The starting design was an antibody Fv, a heavy-chain and light-chain variable domain pair, placed against a bacterial GIY-YIG domain-containing protein. Residues are numbered sequentially along each chain shown, not by an antibody scheme.

The target's sequence: MYWIHRIGTFFNDEPGNYILAKEVEAGSWEAVYIGHTASLQKQLVDPEKEACAKQNGATHVHVHSTPTGESRRAAEQIDLVAKWRPVCNE

The starting design's sequence: VH: EVQLLESGGGLVQPGGSLRLSCAASGFTFDNYGMSWVRQAPGKGLEWVSAIDSEGDKTYYADSVKGRFTISRDNSKNTLYLQMNSLRAEDTAVYYCARKGWFGLGYLDLWGRGTLVTVSS VL: QSVLTQPPSVSAAPGQKVTISCSGSSSNLGDSGFSWYQQLPGTAPKLLIYDNKYRPSGIPDRFSGSKSGTSATLGITGLQTGDEADYYCGTFDYSSLRQVFGGGTKLTVL

Predicted structure:
């Protein structure tokens, strides 16, 4: 369900959930930051979170692009953060 | 040291072609979208083109669409601009610039520029 | 297509404050983040402000930015002679998928 892109990809204007990640082994990922947005194209995030993600070696973004409502995207983010405990969410 | 270094500028006749290169060093090139921005002598900044980090999506200013092609080779950490059907109004210093993460609206690292002169 | 309008020049004395305006021509720019660039004579531009108000590492806090609607303002306090430069605002127009720059403002420190 999640598609993997390099950070710096130009997305279409779609809402979604995203995971900034680094590859720790071939095909194995560590979540660095987890968020959601009304527009993957704009991908607006606090400068603190961008800086943290850079410092912690994120290289890729995993995206789930669905036209679901904001409350579902927020709930998905909460579930993913609880499961993966990314360094830049805390 | 983090830097961008343009090359390939020079004197060319109208209708001619030129290929610019931009060598990136000191950062993970693959993580960044890139742009070309030009500045005619004594004039302001004019955006030319942008390419995403994977090279999949490209955007062009109307003034160059159909004549210029942006590309990149991530294995060589190099951005390119192929310029065809050159005109006198394409005379400018061409800057390679790195787009910041998250959003498309800012250029956080700039090269020194390379001069392209289109003249008979 | 969107246009960013800046005054062609501004001036102030050393130690004073100056602001440089950047007025967007299109409501499409309401969602866009504004950036500011300094171009010292004979050099490449350098990013001063991104996403309306944030400074990259190494930019002193006497440079500030703000946005109101489709317009942006760069503020410079404690002016120094080394601040004499051209200043450009920029933003991305998501409706047309194009980077836009203002025409530039020449700052003179008298």
């Amino acid at each position: 369900m999640y598609w993997i892109h390099r950070i710096g990809t130009f997305f279409n204007d779609e809402p979604g959930n995203y995971i900034l990640a680094k590859e720790v082994e071939a095909g194995s990922w560590e979540a660095v930051y987890i968020g959601h947005t009304a527009s993957l194209q704009k991908q607006l995030v606090d400068p603190e979170k961008e800086a943290c993600a850079k410092q912690n070696g994120a290289t890729h973004v995993h995206v789930h692009s669905t036209p679901t409502g904001e409350s579902r995207r927020a709930a998905e983010q909460i579930d993913l953060v609880a499961k993966w405990r990314p360094v830049c969410n805390e | 040291e983090v830097q961008l270094l343009e090359s390939g500028g020079g004197l060319v006749q109208p209708g001619g072609s030129l290929r610019l290169s931009c060598a990136a060093s000191g950062f993970t090139f693959d993580n960044y979208g890139m742009s070309w921005v030009r500045q005619a002598p004594g004039k302001g900044l004019e955006w030319v083109s942008a390419i995403d980090s994977e090279g999949d999506k490209t955007y062009y200013a109307d003034s160059v669409k159909g004549r210029f092609t942006i590309s990149r080779d991530n294995s060589k950490n190099t951005l390119y601009l192929q310029m065809n059907s050159l005109r006198a109004e394409d005379t400018a210093v061409y800057y390679c610039a790195r787009k910041g993460w998250f959003g498309l609206g800012y250029l956080d690292l700039w090269g020194r520029g390379t001069l392209v002169t289109v003249s008979s | 297509q969107s246009v960013l309008t800046q005054p062609p020049s501004v001036s102030a004395a050393p130690g004073q404050k100056v602001t440089i305006s950047c007025s967007g021509s299109s409501s499409n720019l309401g969602d866009s983040g504004f950036s500011w660039y300094q171009q010292l004579p004979g050099t490449a531009p350098k990013l001063l402000i991104y996403d309306n108000k944030y400074r990259p590492s190494g930019i002193p806090d006497r440079f500030s930015g703000s946005k109101s609607g489709t317009s942006a303002t760069l503020g410079i306090t404690g002016l120094q002679t080394g601040d004499e430069a051209d200043y450009y605002c920029g933003t991305f127009d998501y409706s047309s998928l194009r980077q836009v720059f203002g025409g530039g403002t020449k700052l003179t420190v008298l």

The structures and every effect on binding described here came from a structure prediction model's view of the interface; nothing was measured.

In the starting model, heavy-chain Asp52, Lys57, Tyr59, Lys99 and Leu104 gathered around the target's Phe10. Heavy-chain Ser53 hydrogen-bonded to the backbone of target residues Ile7, Gly8 and Thr9, while heavy-chain Asp30, Asn31 and Glu54 met the target's Arg6. Heavy-chain Trp101 and Phe102 covered a patch that included the target's Ile7, Leu20 and Glu50. On the light-chain side, Asp31 formed a salt bridge with the target's Lys42, Tyr54 lay against Pro47, and Tyr94 rested on Gln41 and Lys42.

Carrying heavy-chain Leu104Val, the binder was predicted to be much weaker than the running best, which stayed as the starting design. Leu104 sat in CDR-H3 against the target's Phe10. The variant gave no reliable placement for Val104, so its contacts could not be compared. Valine is smaller than leucine, and it may have filled the space beside Phe10 less well.

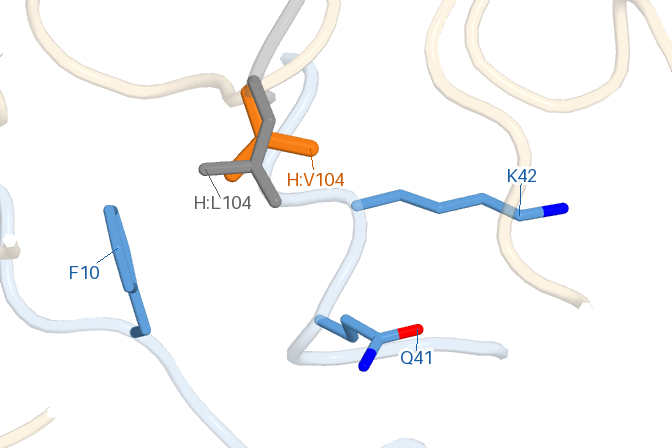
Heavy-chain Leu104Val, with the old side chain in gray, the new one in orange, and the target's Phe10, Gln41 and Lys42 in blue. Here and below, any dashes link polar atoms that lie close in one sampled model; only those that persist from model to model count as bonds in the text.

The next mutation at that position was heavy-chain Leu104Phe, and its predicted outcome was a loss of binding to the target; the running best was kept. Phe104 still touched the target's Phe10 and added Gln41. Heavy-chain Asn31 and Lys57 also gained hydrogen bonds to the backbone of the target's Ala58 and Phe10. These contacts do not explain the loss, though phenylalanine's greater bulk may have carried a cost they do not show.

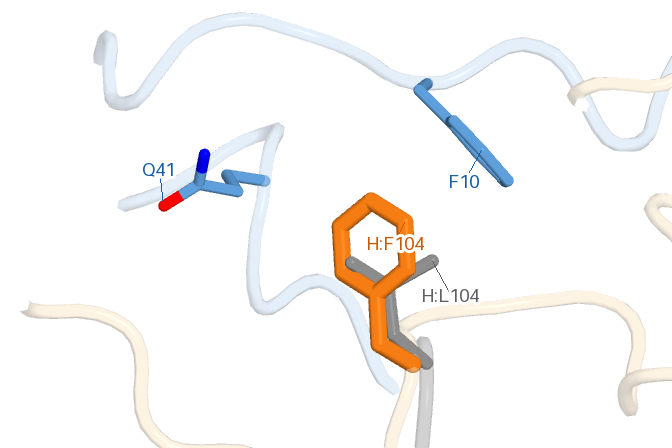
Heavy-chain Leu104Phe beside the target's Phe10 and Gln41.

The interface with the target after heavy-chain Lys99Ser and Leu104Tyr with light-chain Ser96Leu was modelled as less stable, and none of the three was carried forward. Lys99 had lain against the target's Phe10, and Ser99 made no steady contact. Tyr104 kept its place on Phe10, and light-chain residue 96 had no steady contact before or after. Heavy-chain Phe102 gained the target's Ile7. The shorter serine may have given up useful cover over Phe10, but the mutations came together and their shares cannot be separated.

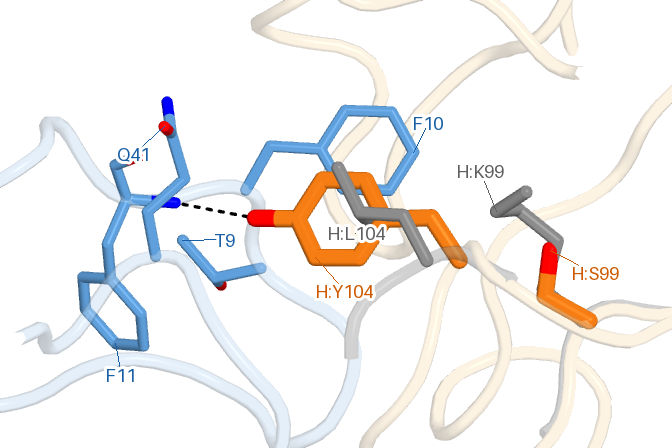
Heavy-chain Leu104Tyr and Lys99Ser near the target's Thr9, Phe10, Phe11 and Gln41.

Carrying heavy-chain Asp52Asn, the binder was predicted to be far weaker than the running best, which did not change. Asp52, in CDR-H2, had touched the target's Thr9 and Phe10, and its side chain had hydrogen-bonded to the backbone of Phe10. Asparagine is close to aspartate in size but has no negative charge, so the charge itself probably mattered here. The variant's own interface could not be modelled with confidence.

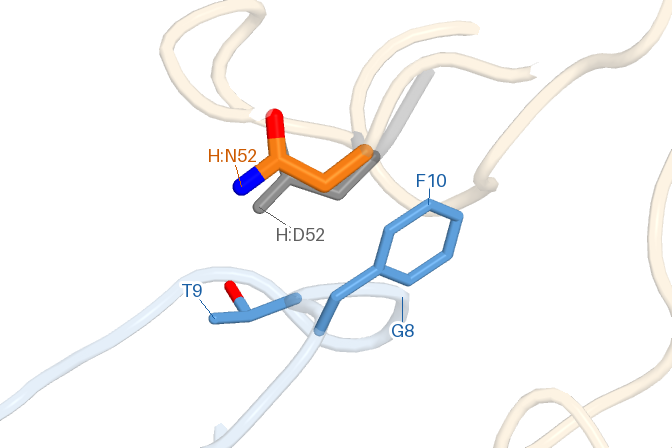
Heavy-chain Asp52Asn, laid onto the earlier design's pose, with the target's Gly8, Thr9 and Phe10.

The variant that followed joined heavy-chain Asp52Glu and Tyr106Trp with light-chain Tyr50Glu, and its computed outcome was a large loss of binding to the target. The running best stood. Asp52 had its contacts with Thr9 and Phe10, Tyr106 had hydrogen-bonded to the target's Glu50, and light-chain Tyr50 had only grazed Pro47. Glutamate keeps the charge of aspartate but is longer, which may have suited the site poorly. With three mutations and no trustworthy pose, that remains a guess.

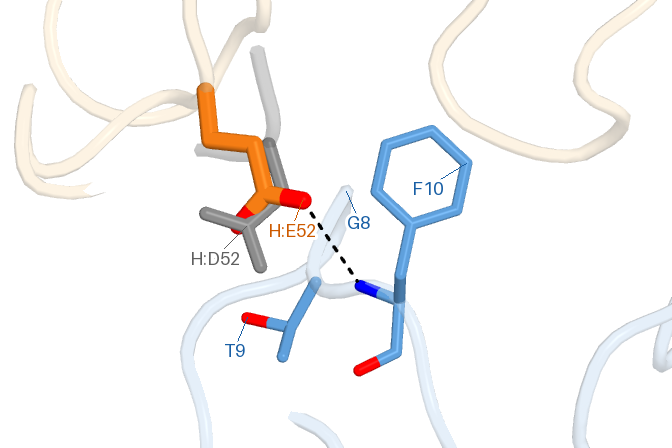
Heavy-chain Asp52Glu near the target's Gly8, Thr9 and Phe10.

The interface with the target after light-chain Gly33Lys was predicted to be more stable, and the mutation was carried into the running best. Residue 33 lies in CDR-L1, and neither glycine nor lysine made a steady contact with the target. The one recorded gain was elsewhere, where heavy-chain Phe102 reached the target's Leu44. The contacts do not show how Lys33 would have helped.

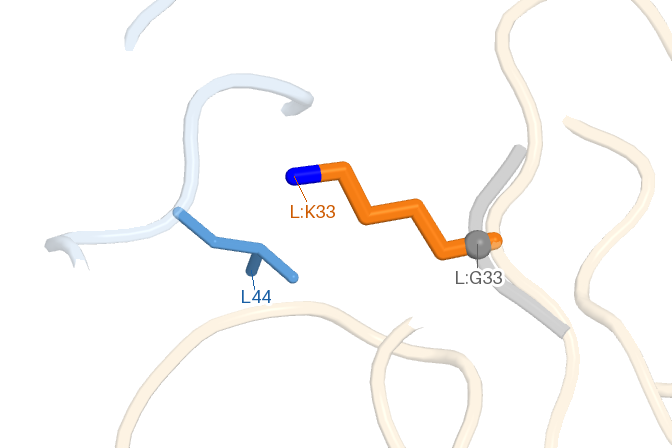
Light-chain Gly33Lys, with the target's Leu44.

Carrying heavy-chain Leu104Val, now tried alongside light-chain Lys33, the binder was expected to be weaker than the running best, so Leu104 was retained. This time the model placed the side chain: Val104 lost the target's Phe10 and only brushed Gln41. That fits the idea that the smaller valine could not cover Phe10 as leucine did.

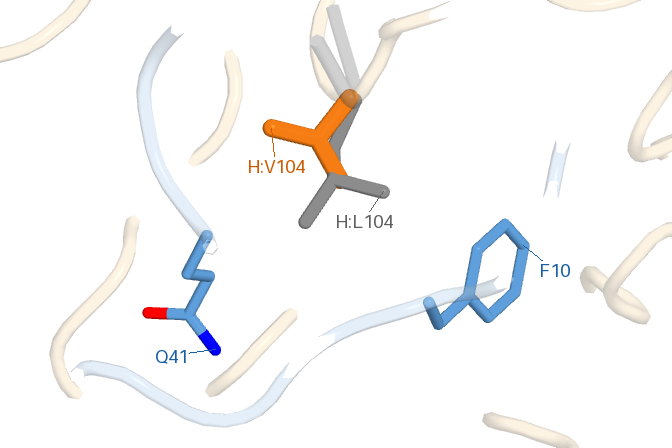
Heavy-chain Leu104Val in the Lys33 background, with the target's Phe10 and Gln41.

The predicted outcome of heavy-chain Ile51Thr was a loss of binding to the target, and Ile51 stayed. This CDR-H2 residue sat at the edge of the interface, making slight contact with the target's Phe10 both before and after. The contacts therefore say little, but threonine is more polar than isoleucine and may have been less at home beside an aromatic ring.

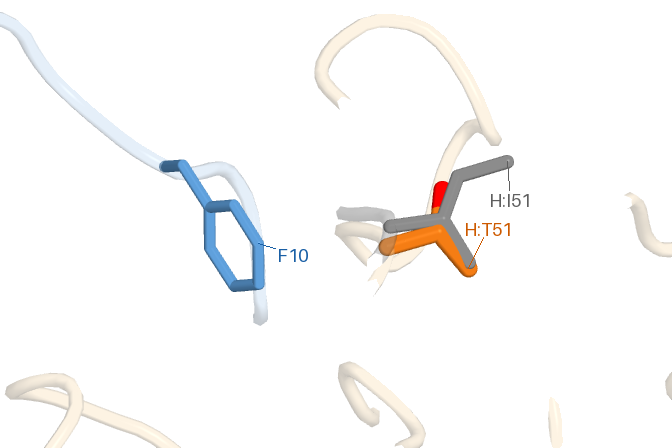
Heavy-chain Ile51Thr beside the target's Phe10.

The interface with the target after heavy-chain Ser53Asn and Tyr59Leu with light-chain Leu97Ser was computed to be much less stable, and the running best was left alone. Asn53 kept its contact with Gly8 but hydrogen-bonded to the backbone of the target's Arg6 and Ile7, no longer to Thr9. Leu59 retained only a trace of Tyr59's contact with Phe10, and Ser97 lost a slight touch on Gln41. Heavy-chain Asp52 lost its hydrogen bond to Phe10, and Glu54 lost its contacts with Arg6. Asparagine's larger side chain may have disturbed this tight stretch, though the blame cannot be assigned among three mutations.

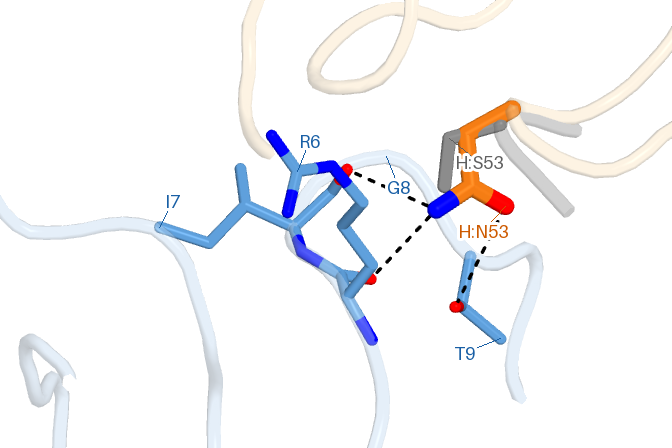
Heavy-chain Ser53Asn with the target's Arg6, Ile7, Gly8 and Thr9.

Carrying heavy-chain Ser53Met, the binder was predicted to be far weaker than the running best, and Ser53 remained. The serine had hydrogen-bonded to the backbone of Ile7, Gly8 and Thr9 on the target. Methionine is larger and its side chain cannot replace those bonds, which probably accounts for the loss. No dependable pose was available to check this.

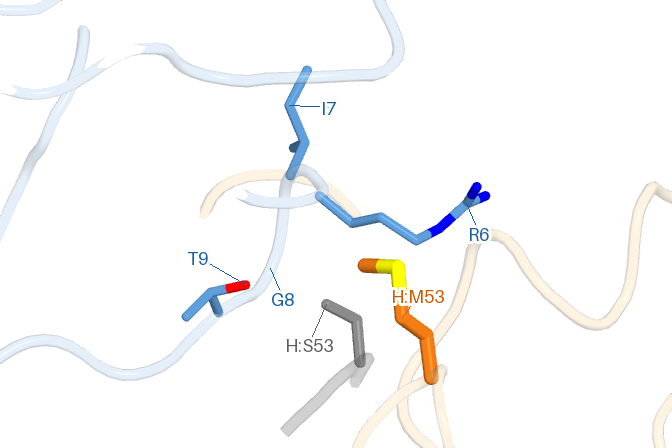
Heavy-chain Ser53Met with the target's Arg6, Ile7, Gly8 and Thr9.

Three heavy-chain mutations came next, Asn31Met, Phe102Leu and Leu104Val, and their predicted outcome together was a gain in binding to the target. All three entered the running best. Met31 exchanged a hydrogen bond to the target's Arg6 for contact with Arg6 and Thr59. Leu102 kept Ile7, Leu20 and Glu50, gave up Leu44 and Val45, and made a backbone hydrogen bond to Glu50. Val104 left Phe10 and only skimmed residues 41 to 43. Heavy-chain Asp30 gained a salt bridge with Arg6 and Tyr32 a hydrogen bond to Lys54, while Tyr106 lost its bond to Glu50. The new salt bridge may have contributed, but no single mutation can take the credit.

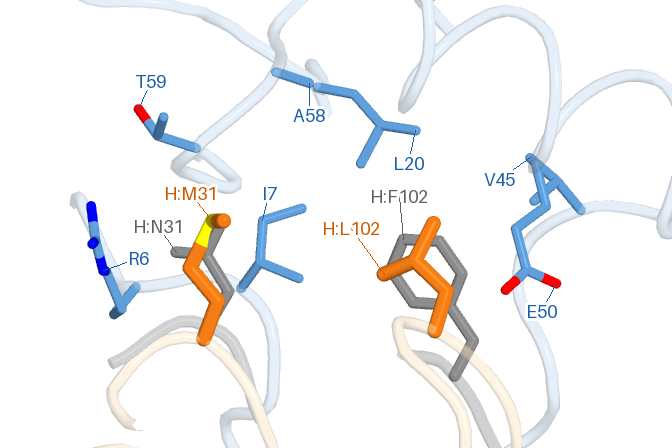
Heavy-chain Phe102Leu and Asn31Met near target residues including Arg6, Ile7, Leu20, Glu50 and Thr59.

The interface with the target after heavy-chain Asp30Tyr and Tyr106Arg with light-chain Asp51Arg was predicted to be much less stable, and none was kept. Arg106 formed a salt bridge with the target's Glu50, and light-chain Arg51 hydrogen-bonded to the backbone of Val45. Against that, Tyr30 touched Arg6 without the salt bridge of Asp30, Met31 lost Arg6, and light-chain Tyr54 lost Glu48. Losing the negative charge opposite Arg6 may have outweighed the gains, but the three changes were not separated.

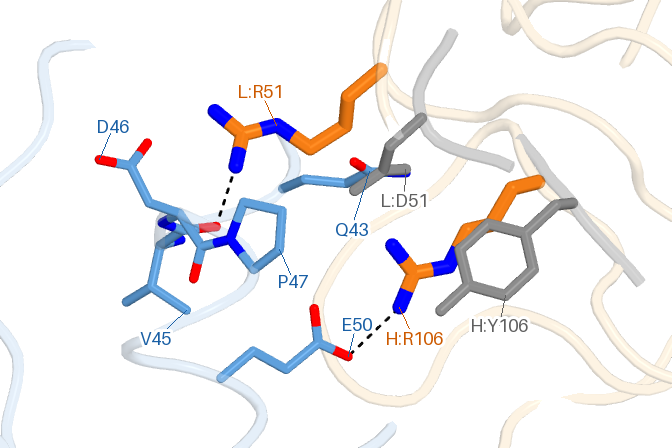
Light-chain Asp51Arg and heavy-chain Tyr106Arg with the target's Gln43, Val45, Asp46, Pro47 and Glu50.

Carrying heavy-chain Asp30Ser alone, the binder was computed to be far weaker than the running best, so Asp30 was kept. Ser30 made only a light touch on the target's Arg6 and Ile7. The salt bridge disappeared, as did the contacts of Met31 with Arg6 and of light-chain Tyr54 with Glu48. Serine carries no charge to pair with Arg6, the likeliest reason for the loss.

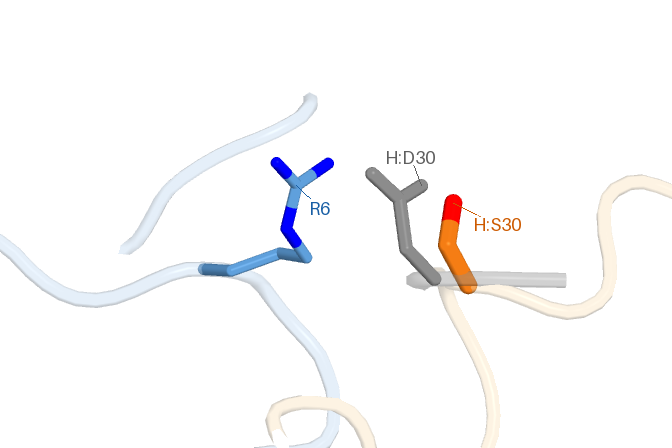
Heavy-chain Asp30Ser facing the target's Arg6.

The predicted outcome of heavy-chain Ser53His was a large loss of binding to the target, and the running best was unchanged. Histidine is polar, as serine is, but much bulkier, so there was probably little room for it against the target's Gly8. Its interface could not be placed reliably.

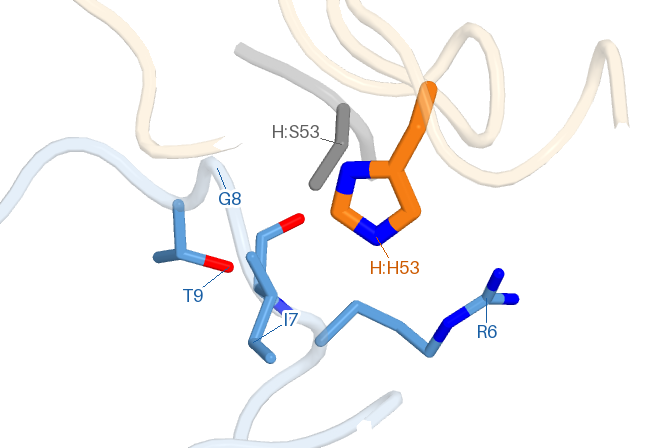
Heavy-chain Ser53His with the target's Arg6, Ile7, Gly8 and Thr9.

The interface with the target after heavy-chain Met31Asn, a return to the original residue, was expected to be less stable, and Met31 stayed. Asn31 recovered its hydrogen bond to Arg6 but lost the contact with Thr59, and the salt bridge of Asp30 with Arg6 went too. With Leu102 and Val104 in place, methionine's larger nonpolar surface was probably the better fit.

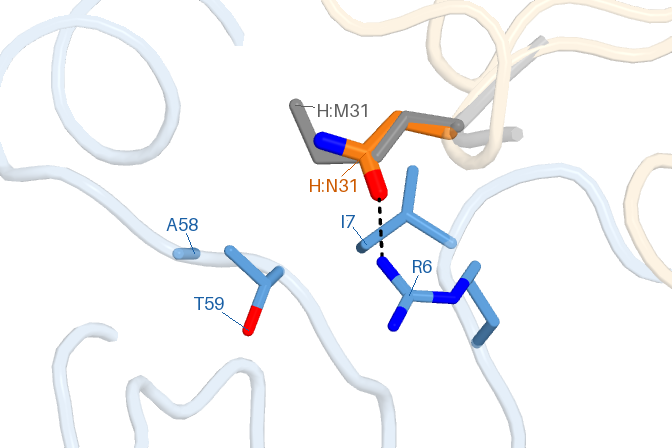
Heavy-chain Met31Asn with the target's Arg6, Ile7, Ala58 and Thr59.

Carrying light-chain Tyr94Asp, the binder was predicted to be much weaker than the running best, and Tyr94 was retained. Asp94 formed a salt bridge with the target's Lys42, but lost Gln41 and came near the target's Asp13. Repulsion between the two negative charges, along with the loss of the broad aromatic ring, may have outweighed the new pairing.

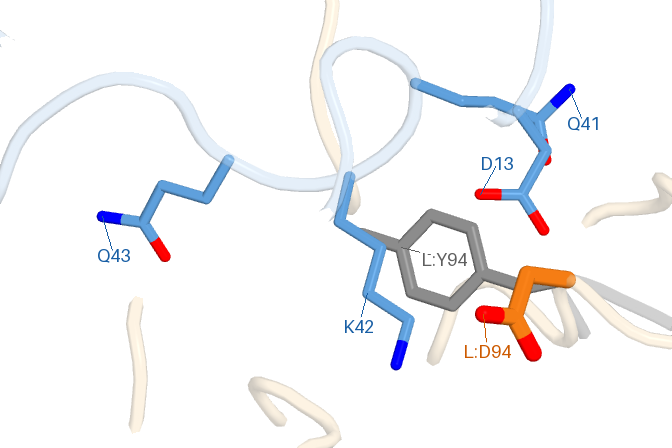
Light-chain Tyr94Asp near the target's Asp13, Gln41, Lys42 and Gln43.

The predicted outcome of heavy-chain Leu107Phe was a gain in binding to the target, and it joined the running best. Residue 107, late in CDR-H3, made no steady target contact as either leucine or phenylalanine. Val104 gained contact with the target's Gln43, but this alone does not explain the improvement.

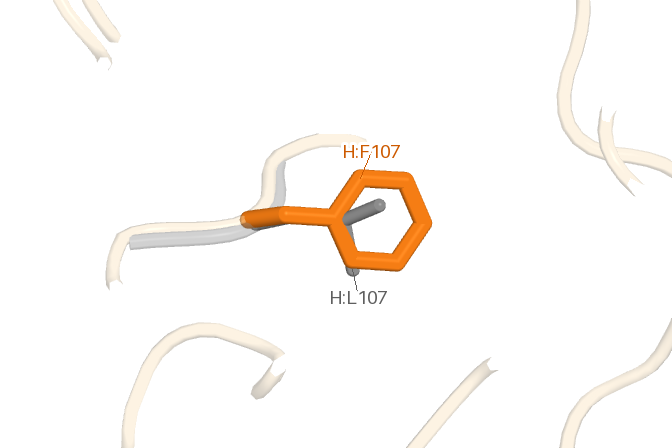
Heavy-chain Leu107Phe, which has no target residue close enough to be drawn.

That variant was the overall best, with a confidently modelled interface and predicted binding far stronger than the starting design's. It carried heavy-chain Asn31Met, Phe102Leu, Leu104Val and Leu107Phe, and light-chain Gly33Lys.

The final design's sequence: VH: EVQLLESGGGLVQPGGSLRLSCAASGFTFDMYGMSWVRQAPGKGLEWVSAIDSEGDKTYYADSVKGRFTISRDNSKNTLYLQMNSLRAEDTAVYYCARKGWLGVGYFDLWGRGTLVTVSS VL: QSVLTQPPSVSAAPGQKVTISCSGSSSNLGDSKFSWYQQLPGTAPKLLIYDNKYRPSGIPDRFSGSKSGTSATLGITGLQTGDEADYYCGTFDYSSLRQVFGGGTKLTVL

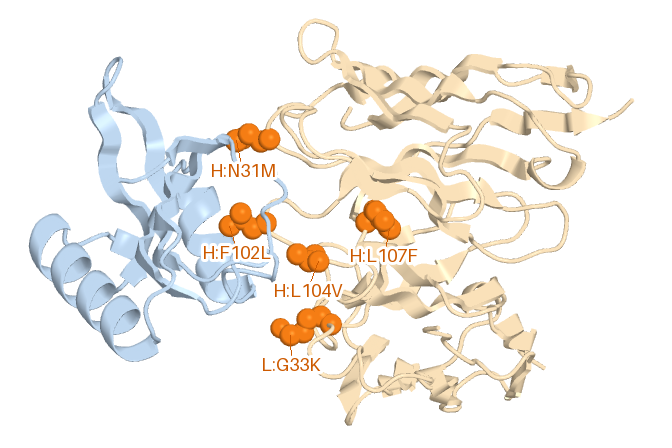
The whole final complex, with the target in pale blue, the binder in pale orange, and the side chains that differ from the start as orange spheres.

The predictions favored a binder that met this target's loop around residues 6 to 10 with small or negatively charged heavy-chain residues. Position 53 wanted serine: methionine and histidine each failed alone, and asparagine failed in company. Position 52 wanted aspartate, since removing its charge was costly; the longer glutamate also lost, but only within a group. Position 30 wanted aspartate opposite the target's Arg6, and position 31 favored methionine over asparagine once Leu102 and Val104 were present.

Around the target's Phe10, isoleucine was preferred to threonine at position 51. Tyr59 and Lys99 also lay there, and replacements for them appeared only in losing groups. Position 104 depended on its surroundings: leucine beat valine and phenylalanine when each was tried alone, yet valine was accepted together with Met31 and Leu102. On the light-chain side, position 94 favored tyrosine over aspartate near Lys42, where the target's Asp13 makes added negative charge risky. Heavy-chain Trp101 made broad contact throughout but was never varied, so its importance is only inferred. The gains from light-chain Lys33 and heavy-chain Phe107 are worth keeping, but the contacts give no rule to draw from them.